# Reading a nanobody interface, substitution by substitution

A serine at the start of a helix sits in the middle of this binding site, with an aspartate on one side and a patch of leucines on the other. It belongs to our target, an anti-sigma factor antagonist from Actinospica.

The target sequence, possibly one domain of the protein: METFDTPTMARFEQGVRVITHGTRLRLRLRGELDLVTAPGLLDVVAARLEQCRGHAVTELQIDCADLDFCDSSGLATLILARQRADAAGVRLVLSAQPRHLRHLFQLSGLSALFPAEPESEP

The starting nanobody: EVQLVESGGGLVQPGGSLRLSCAASGFPFRLFVIAWFRQAPGKEREGVSGIMIVVGRTYYADSVKGRFTISSDNAKNTVYLQMNSLRPEDTAVYYCARVRFGYSRDGFSISVDYWGKGTLVTVSS

Co-folded model of the target and the binder:
């Protein structure tokens, strides 16, 4: 069991929002996404996708507005989460990407896997 | 326990080939970049090649492009460095490394958080 005083800074908040063509699963990241916090994110993603199995879920939205730090292990974790969602027929979307996350995608050459938010309203 | 175990070093003539292996254990292999560094006598350790395991994206130093190929066998948690057309200046101890990079308000950073023990490659007549 992870303790609170470890670098498990990412926090997960969940919600389900019904949309016209399916159900959007929503997760919120806070703090840091790195090697220490990665298992927690992957577990939550797997659990949410399994809980909504048999529903018309089409999208998993991960809100990154309060994500303070992401390193290469965090990046790999987001890619694994996307692969997990793809296998379930669910499109993974990263919303409210902070500047440092966008820079990490650019430097790694992976921007195309996680397009920036739409230009208009959030 | 994190382990990176290199093998495949040895003595080879110029123009020859060697394949290095790095067997990894004790960590979630797919979450990392695994890279090869090398250190020639009297020189600083330098990056040679790297691979981001989760997507298979590869990186090469200019001095080895076209001659070296990095790859991974994810089922075996192993990274390979195929070194062709070897030159005397490739003589070095080659290290497998677990690499992490990130972006903070201080900019981009790369660090090695675990080094293997190294394997010697000697390219000599």
């Amino acid at each position: 069991m992870e303790t609170f005083d470890t670098p498990t800074m990412a926090r997960f908040e969940q919600g389900v929002r019904v949309i016209t063509h399916g159900t959007r699963l929503r997760l919120r990241l806070r703090g840091e996404l790195d090697l220490v916090t990665a298992p927690g994110l992957l577990d939550v993603v797997a659990a949410r996708l399994e809980q909504c199995r048999g529903h018309a879920v089409t999208e998993l939205q991960i809100d990154c507005a309060d994500l303070d730090f992401c390193d290469s292990s965090g990046l790999a974790t987001l890619i694994l989460a996307r692969q997990r969602a793809d296998a379930a027929g669910v499109r993974l979307v990263l919303s409210a990407q902070p500047r440092h996350l966008r820079h990490l995608f650019q430097l790694s050459g992976l921007s195309a896997l996680f397009p920036a938010e739409p230009e208009s309203e959030p | 326990e994190v382990q990176l175990v290199e093998s495949g070093g040895g003595l080879v003539q110029p123009g020859g080939s060697l394949r290095l292996s790095c067997a990894a254990s004790g960590f979630p292999f797919r979450l990392f970049v695994i890279a090869w560094f090398r250190q020639a006598p009297g020189k600083e350790r330098e990056g040679v090649s790297g691979i981001m395991i989760v997507v298979g994206r590869t990186y090469y130093a200019d001095s080895v492009k076209g001659r070296f190929t990095i790859s991974s066998d994810n089922a075996k948690n192993t990274v390979y460095l195929q070194m062709n057309s070897l030159r005397p200046e490739d003589t070095a101890v080659y290290y497998c490394a677990r690499v992490r990079f990130g972006y903070s308000r201080d900019g981009f950073s790369i660090s090695v958080d675990y080094w293997g023990k190294g394997t010697l490659v000697t390219v000599s007549s």

Numbering runs sequentially along each chain and follows no antibody scheme. All structures and binding changes here are computed, not measured in the lab.

That serine is target S72, which hydrogen-bonds to the backbone of the binder's CDR3 loop. CDR1 rests near target L35, and CDR2 covers target I79, L80 and L110. We compare each variant with the reference, the best design so far, beginning with the starting nanobody.

## M52F

If we introduce M52F, what we expect to see is steady binding. In CDR2, methionine lies against target L110, and phenylalanine also reaches target S72, L75 and A76. Touching more surface brings no evident advantage, so M52 stays.

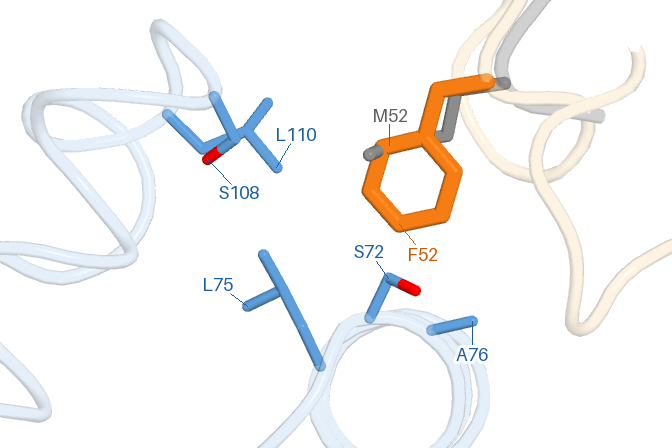
M52F, with the old side chain in gray, the new one in orange, and target S72, L75, A76 and L110 in blue. Here and below, any dashes link polar atoms that lie close in one sampled model; a bond that most other predictions lack is treated as absent in the text.

## R100Y

R100Y, compared with the reference, is predicted to preserve affinity. This CDR3 arginine forms a salt bridge with target D71, which tyrosine only grazes, and binder P28 also loses contact with target L35. The salt bridge appears dispensable, though the reference keeps R100.

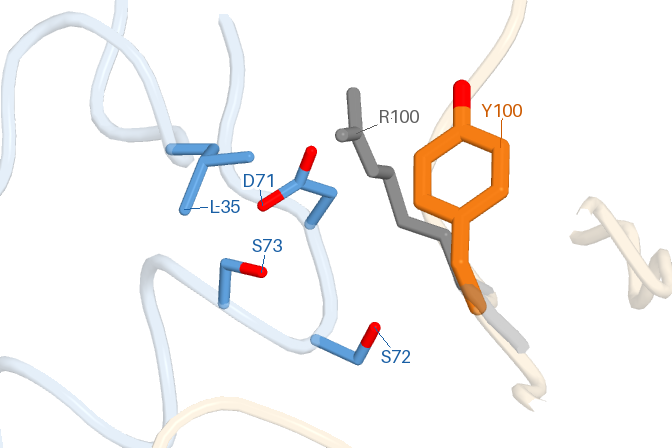
R100Y beside target L35, D71, S72 and S73.

## F101W

When introduced into this binder, F101W impairs predicted binding. The CDR3 phenylalanine nestles against target S72, L104 and S108. Tryptophan retains the backbone hydrogen bonds to S72 but loses L104, suggesting that the larger ring fits this spot poorly.

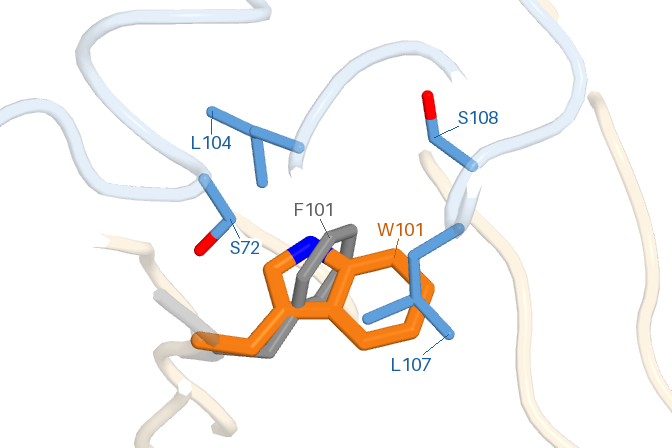
F101W among target S72, L104, L107 and S108.

## R30E

The R30E variant will presumably show binding on par with the reference. This CDR1 residue only brushes target A76 and L80 with either charge, which may explain the tolerance. Binder R57 loses its hydrogen bond to the backbone of target S108 at no apparent cost. The reference is unchanged.

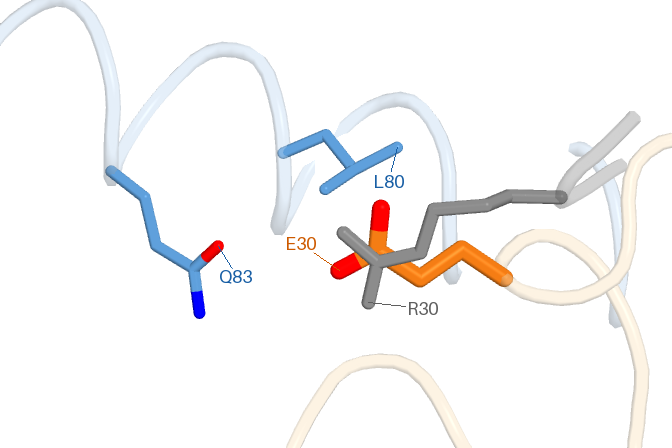
R30E near target L80 and Q83.

## R30E + R100G

The R30E + R100G variant's predicted engagement with the target fades. E30 remains peripheral, while glycine gives up both the packing and the salt bridge with target D71. Since R30E alone is neutral, suspicion falls on R100G. Tyrosine manages without the salt bridge, so the trouble may be that glycine makes CDR3 too flexible.

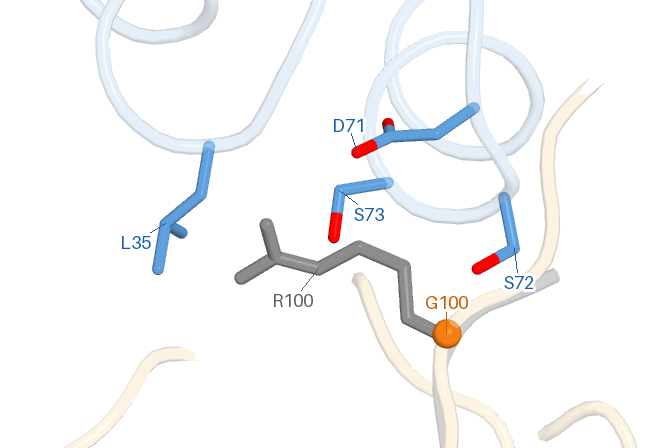
R100G beside target L35, D71, S72 and S73.

## F32N + R100M

If we introduce F32N + R100M, we can expect binding to hold steady. In CDR1, asparagine loosens the contact with target L35, and in CDR3, methionine cannot form the salt bridge with target D71. Binder L31 now meets L35, perhaps compensating. Neither substitution is kept.

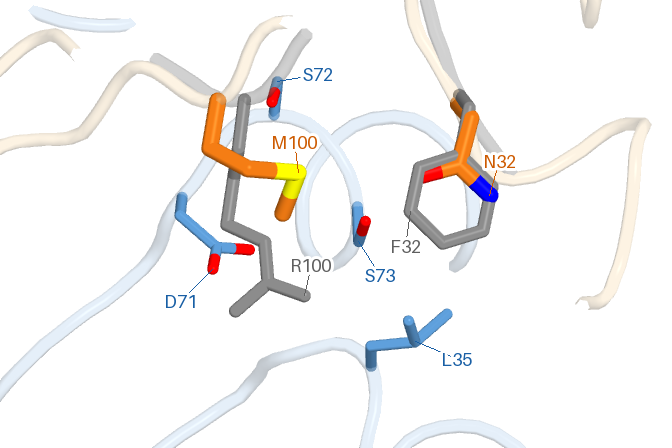
F32N + R100M with target L35, D71, S72 and S73.

## R30L + S109I

R30L + S109I is predicted to enhance affinity over the reference. L30, like the arginine before it, only skims target A76 and L80. In CDR3, S109 has no lasting target contact, whereas isoleucine settles against target F69. This new hydrophobic contact is a plausible cause, but neither substitution is tested alone. Both enter the reference.

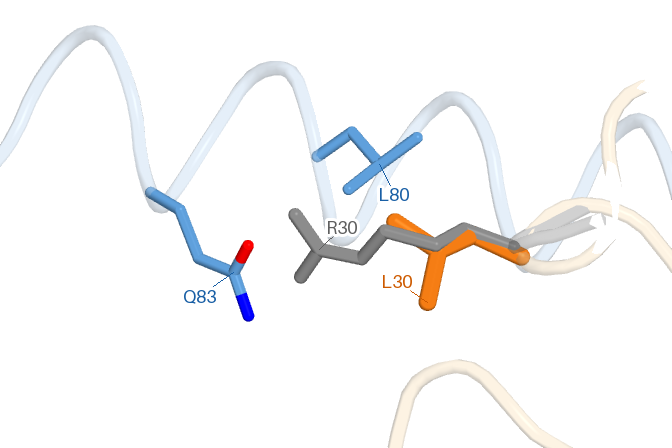
R30L near target L80 and Q83.

## L31R

Placed in the new reference, L31R impairs modelled binding. The CDR1 backbone still hydrogen-bonds to target S73, but the leucine's packing against target S73 and A76 disappears. A long, charged side chain probably suits this helix face less well, even though binder F101 gains contact with target L107.

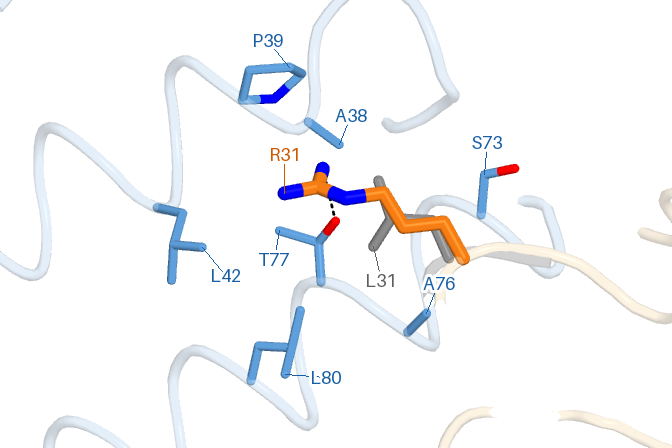
L31R facing target A38, S73, A76, T77 and L80.

## V54Q + S104L

The V54Q + S104L variant is expected to bind far more weakly than the reference. Beforehand, V54 in CDR2 sits against target A76, I79 and L80, and S104 in CDR3 touches target F69. The variant cannot be placed reliably on the target, so its contacts are unknown. A polar amide on that hydrophobic patch could be costly, but the effects are not separated.

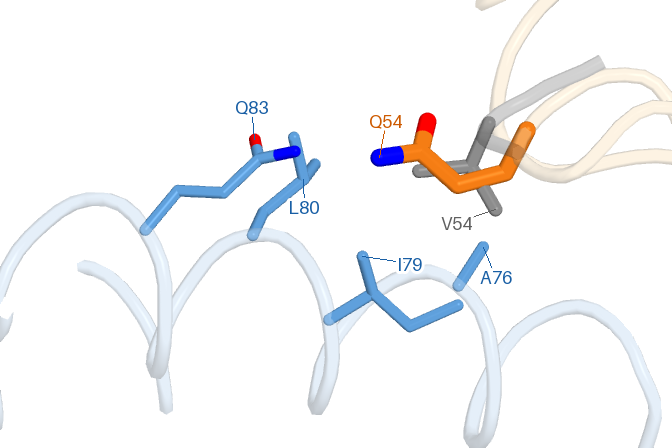
V54Q with target A76, I79, L80 and Q83.

## F101R

The F101R variant's engagement with the target is predicted to fade. Arginine preserves the backbone hydrogen bonds to target S72 but loses the ring's packing against target S72, L104 and S108. New contacts from binder R100 to target F69 and binder R105 to target H100 apparently cannot make up for it.

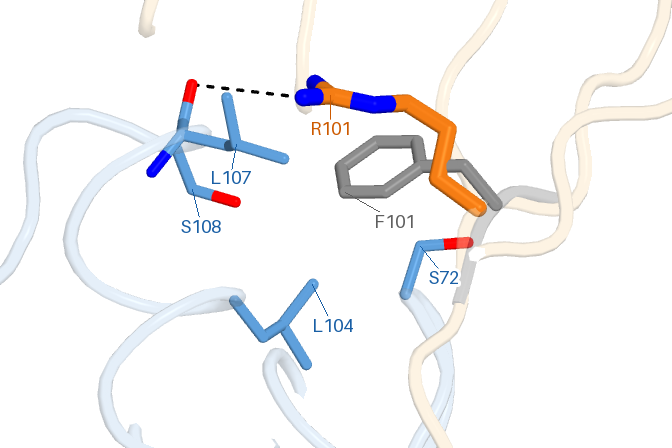
F101R among target S72, L104, L107 and S108.

## I53T

If we introduce I53T, the prediction is tighter binding. Neither residue at this CDR2 position touches the target consistently, and binder R57 loses contact with target G109, so the contacts do not explain the gain. An effect on loop shape is possible. T53 joins L30 and I109 in the reference.

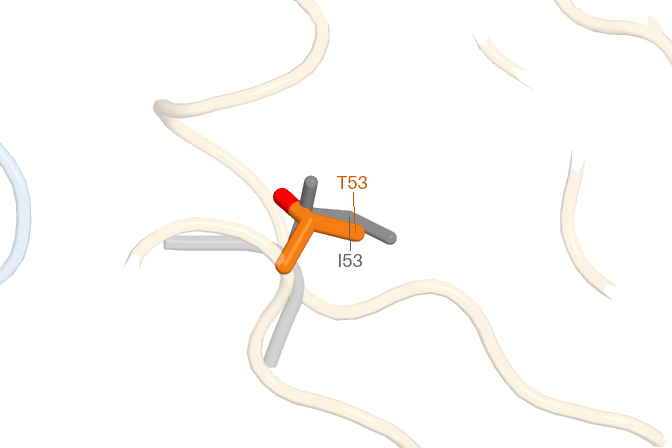
I53T, with no target residue close enough to be drawn.

## V99L + F101L

V99L + F101L, compared with the reference, is predicted to reduce affinity sharply. Binder position 99 in CDR3 hardly reaches target S72 either way. L101 keeps the backbone hydrogen bonds and still meets target L104, but no longer packs against target S72 or S108. Binder V55 also loses target L110. Leucine may be a poor stand-in for a flat ring, although V99L could share the blame.

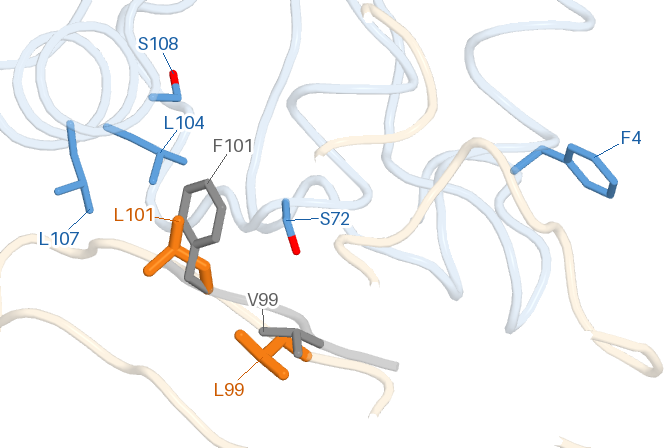
V99L + F101L with target S72, L104, L107 and S108.

## R100H + S104L

When introduced together, R100H + S104L leave computed binding about the same. Histidine forfeits the salt bridge with target D71, and L104 loses the serine's now faint contacts with target F69 and H100. Gains elsewhere, including binder F101 against target L75, may offset this. Neither is kept, but the tolerance of S104L here hints that V54Q is the more harmful half of the earlier pair.

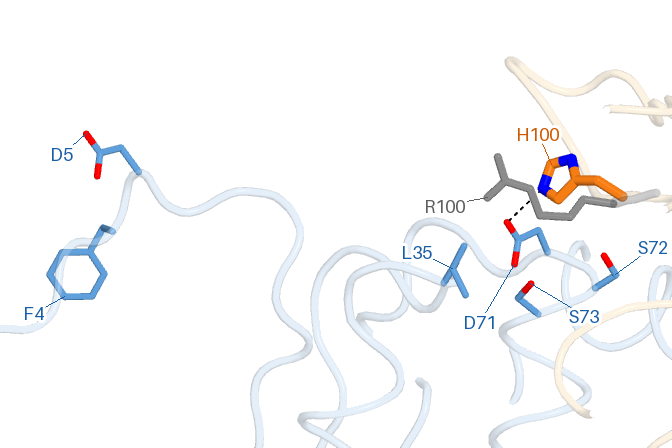
R100H beside target L35, D71, S72 and S73.

## F32D

The F32D variant is expected to show weaker binding than the reference. Phenylalanine leans on target L35, whereas aspartate merely grazes target S73. Binder V55 and R57 also lose their links to target L110 and S108, respectively. Asparagine is tolerated here in an earlier paired variant, so a charge beside the hydrophobic L35 may matter more than the missing ring.

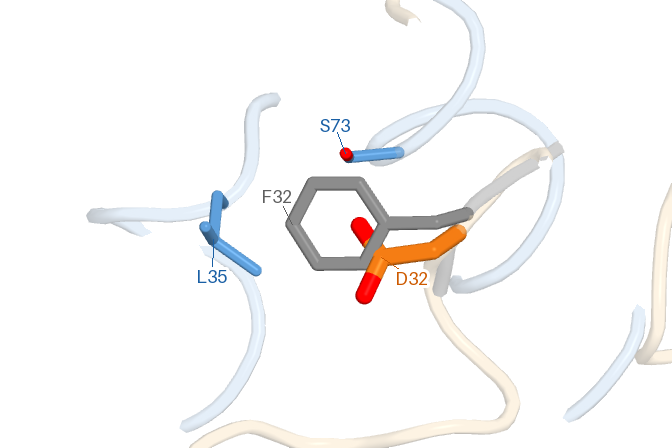
F32D near target L35 and S73.

## Y103H

The Y103H variant's modelled engagement with the target intensifies. The CDR3 tyrosine lies against target H100 and H103. The binder's new histidine keeps those contacts, reaches target L104, hydrogen-bonds to target H103 and pairs backbone to backbone with target C70. Binder R105 also gains a salt bridge with target D68. The smaller ring may let the loop sit closer, and Y103H enters the reference.

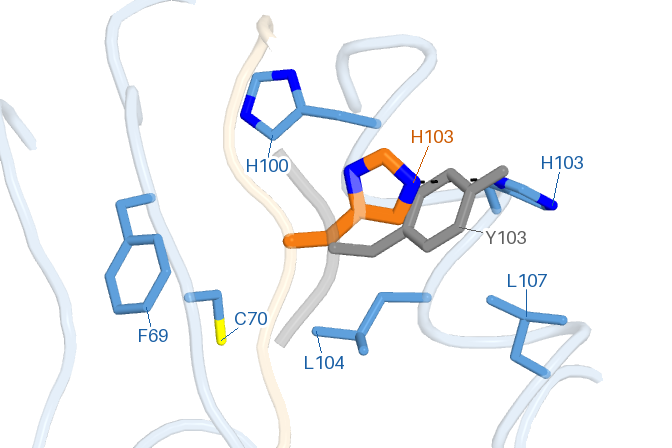
Y103H among target F69, C70, H100, H103 and L104.

## R100N

If we introduce R100N, we expect steady binding. Arginine's salt bridge with target D71 and contact with target F69 give way to hydrogen bonds from asparagine to target D71 and S72. This looks like an even exchange, and R100 stays.

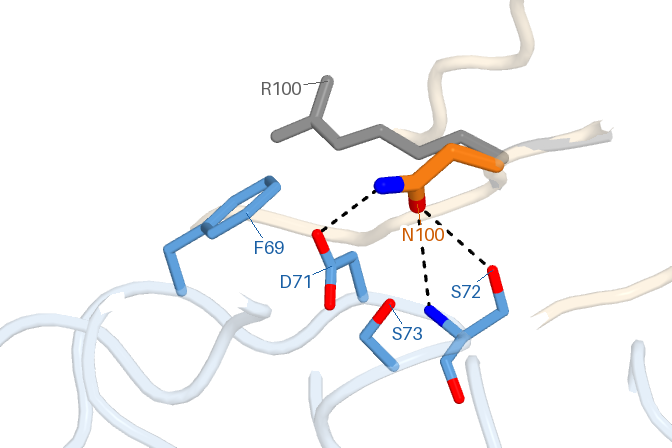
R100N beside target F69, D71, S72 and S73.

## F101Q

F101Q is predicted to reduce affinity greatly relative to the reference. The backbone hydrogen bonds to target S72 survive, but the packing against target S72, L75, L104 and S108 is gone, and binder M52 loses L75 too. A flexible, polar side chain seems unable to fill this largely hydrophobic hollow.

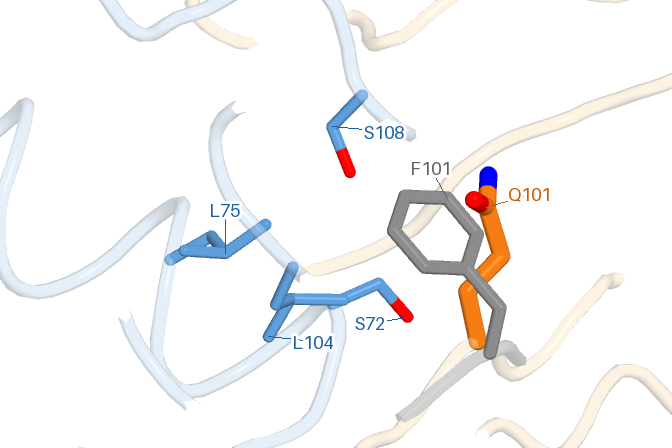
F101Q among target S72, L75, L104 and S108.

## F101W in the current reference

Introduced into this later binder, F101W again impairs predicted binding. Tryptophan holds on to target S72 but loses target L75, L104 and S108. The same result in both backgrounds suggests that the ring's size and shape matter along with its aromatic character.

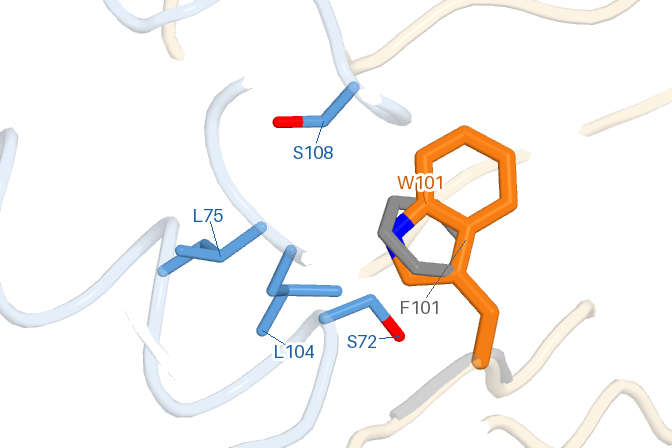
F101W among target S72, L75, L104 and S108.

## What this target wants from a binder

The best design carries R30L + I53T + Y103H + S109I. It is predicted to bind far better than the starting nanobody, with moderate confidence in the modelled interface.

Its sequence: EVQLVESGGGLVQPGGSLRLSCAASGFPFLLFVIAWFRQAPGKEREGVSGIMTVVGRTYYADSVKGRFTISSDNAKNTVYLQMNSLRPEDTAVYYCARVRFGHSRDGFIISVDYWGKGTLVTVSS

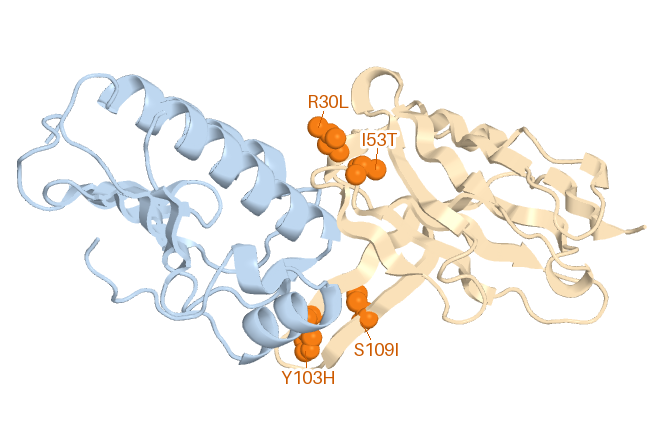
The whole final complex, with the target in pale blue, the binder in pale orange and the substituted side chains as orange spheres.

The predictions favor a CDR3 whose backbone hydrogen-bonds to target D68, C70 and S72, with phenylalanine at binder position 101 against target L75 and L104. They prefer histidine to tyrosine at binder position 103, beside the target's histidines. Around this center, they favor hydrophobic binder residues: L31 near target S73, F32 on target L35, and probably V54 on target A76, I79 and L80. Binder I109, on target F69, is favored as a pair with L30, and T53 helps without a steady contact.

Binder position 100 accepts varied side chains despite its salt bridge, and position 52 takes methionine or phenylalanine. The predictions argue against replacing binder F101, placing arginine at 31 or aspartate at 32, and, less certainly, using glycine at 100 or glutamine at 54.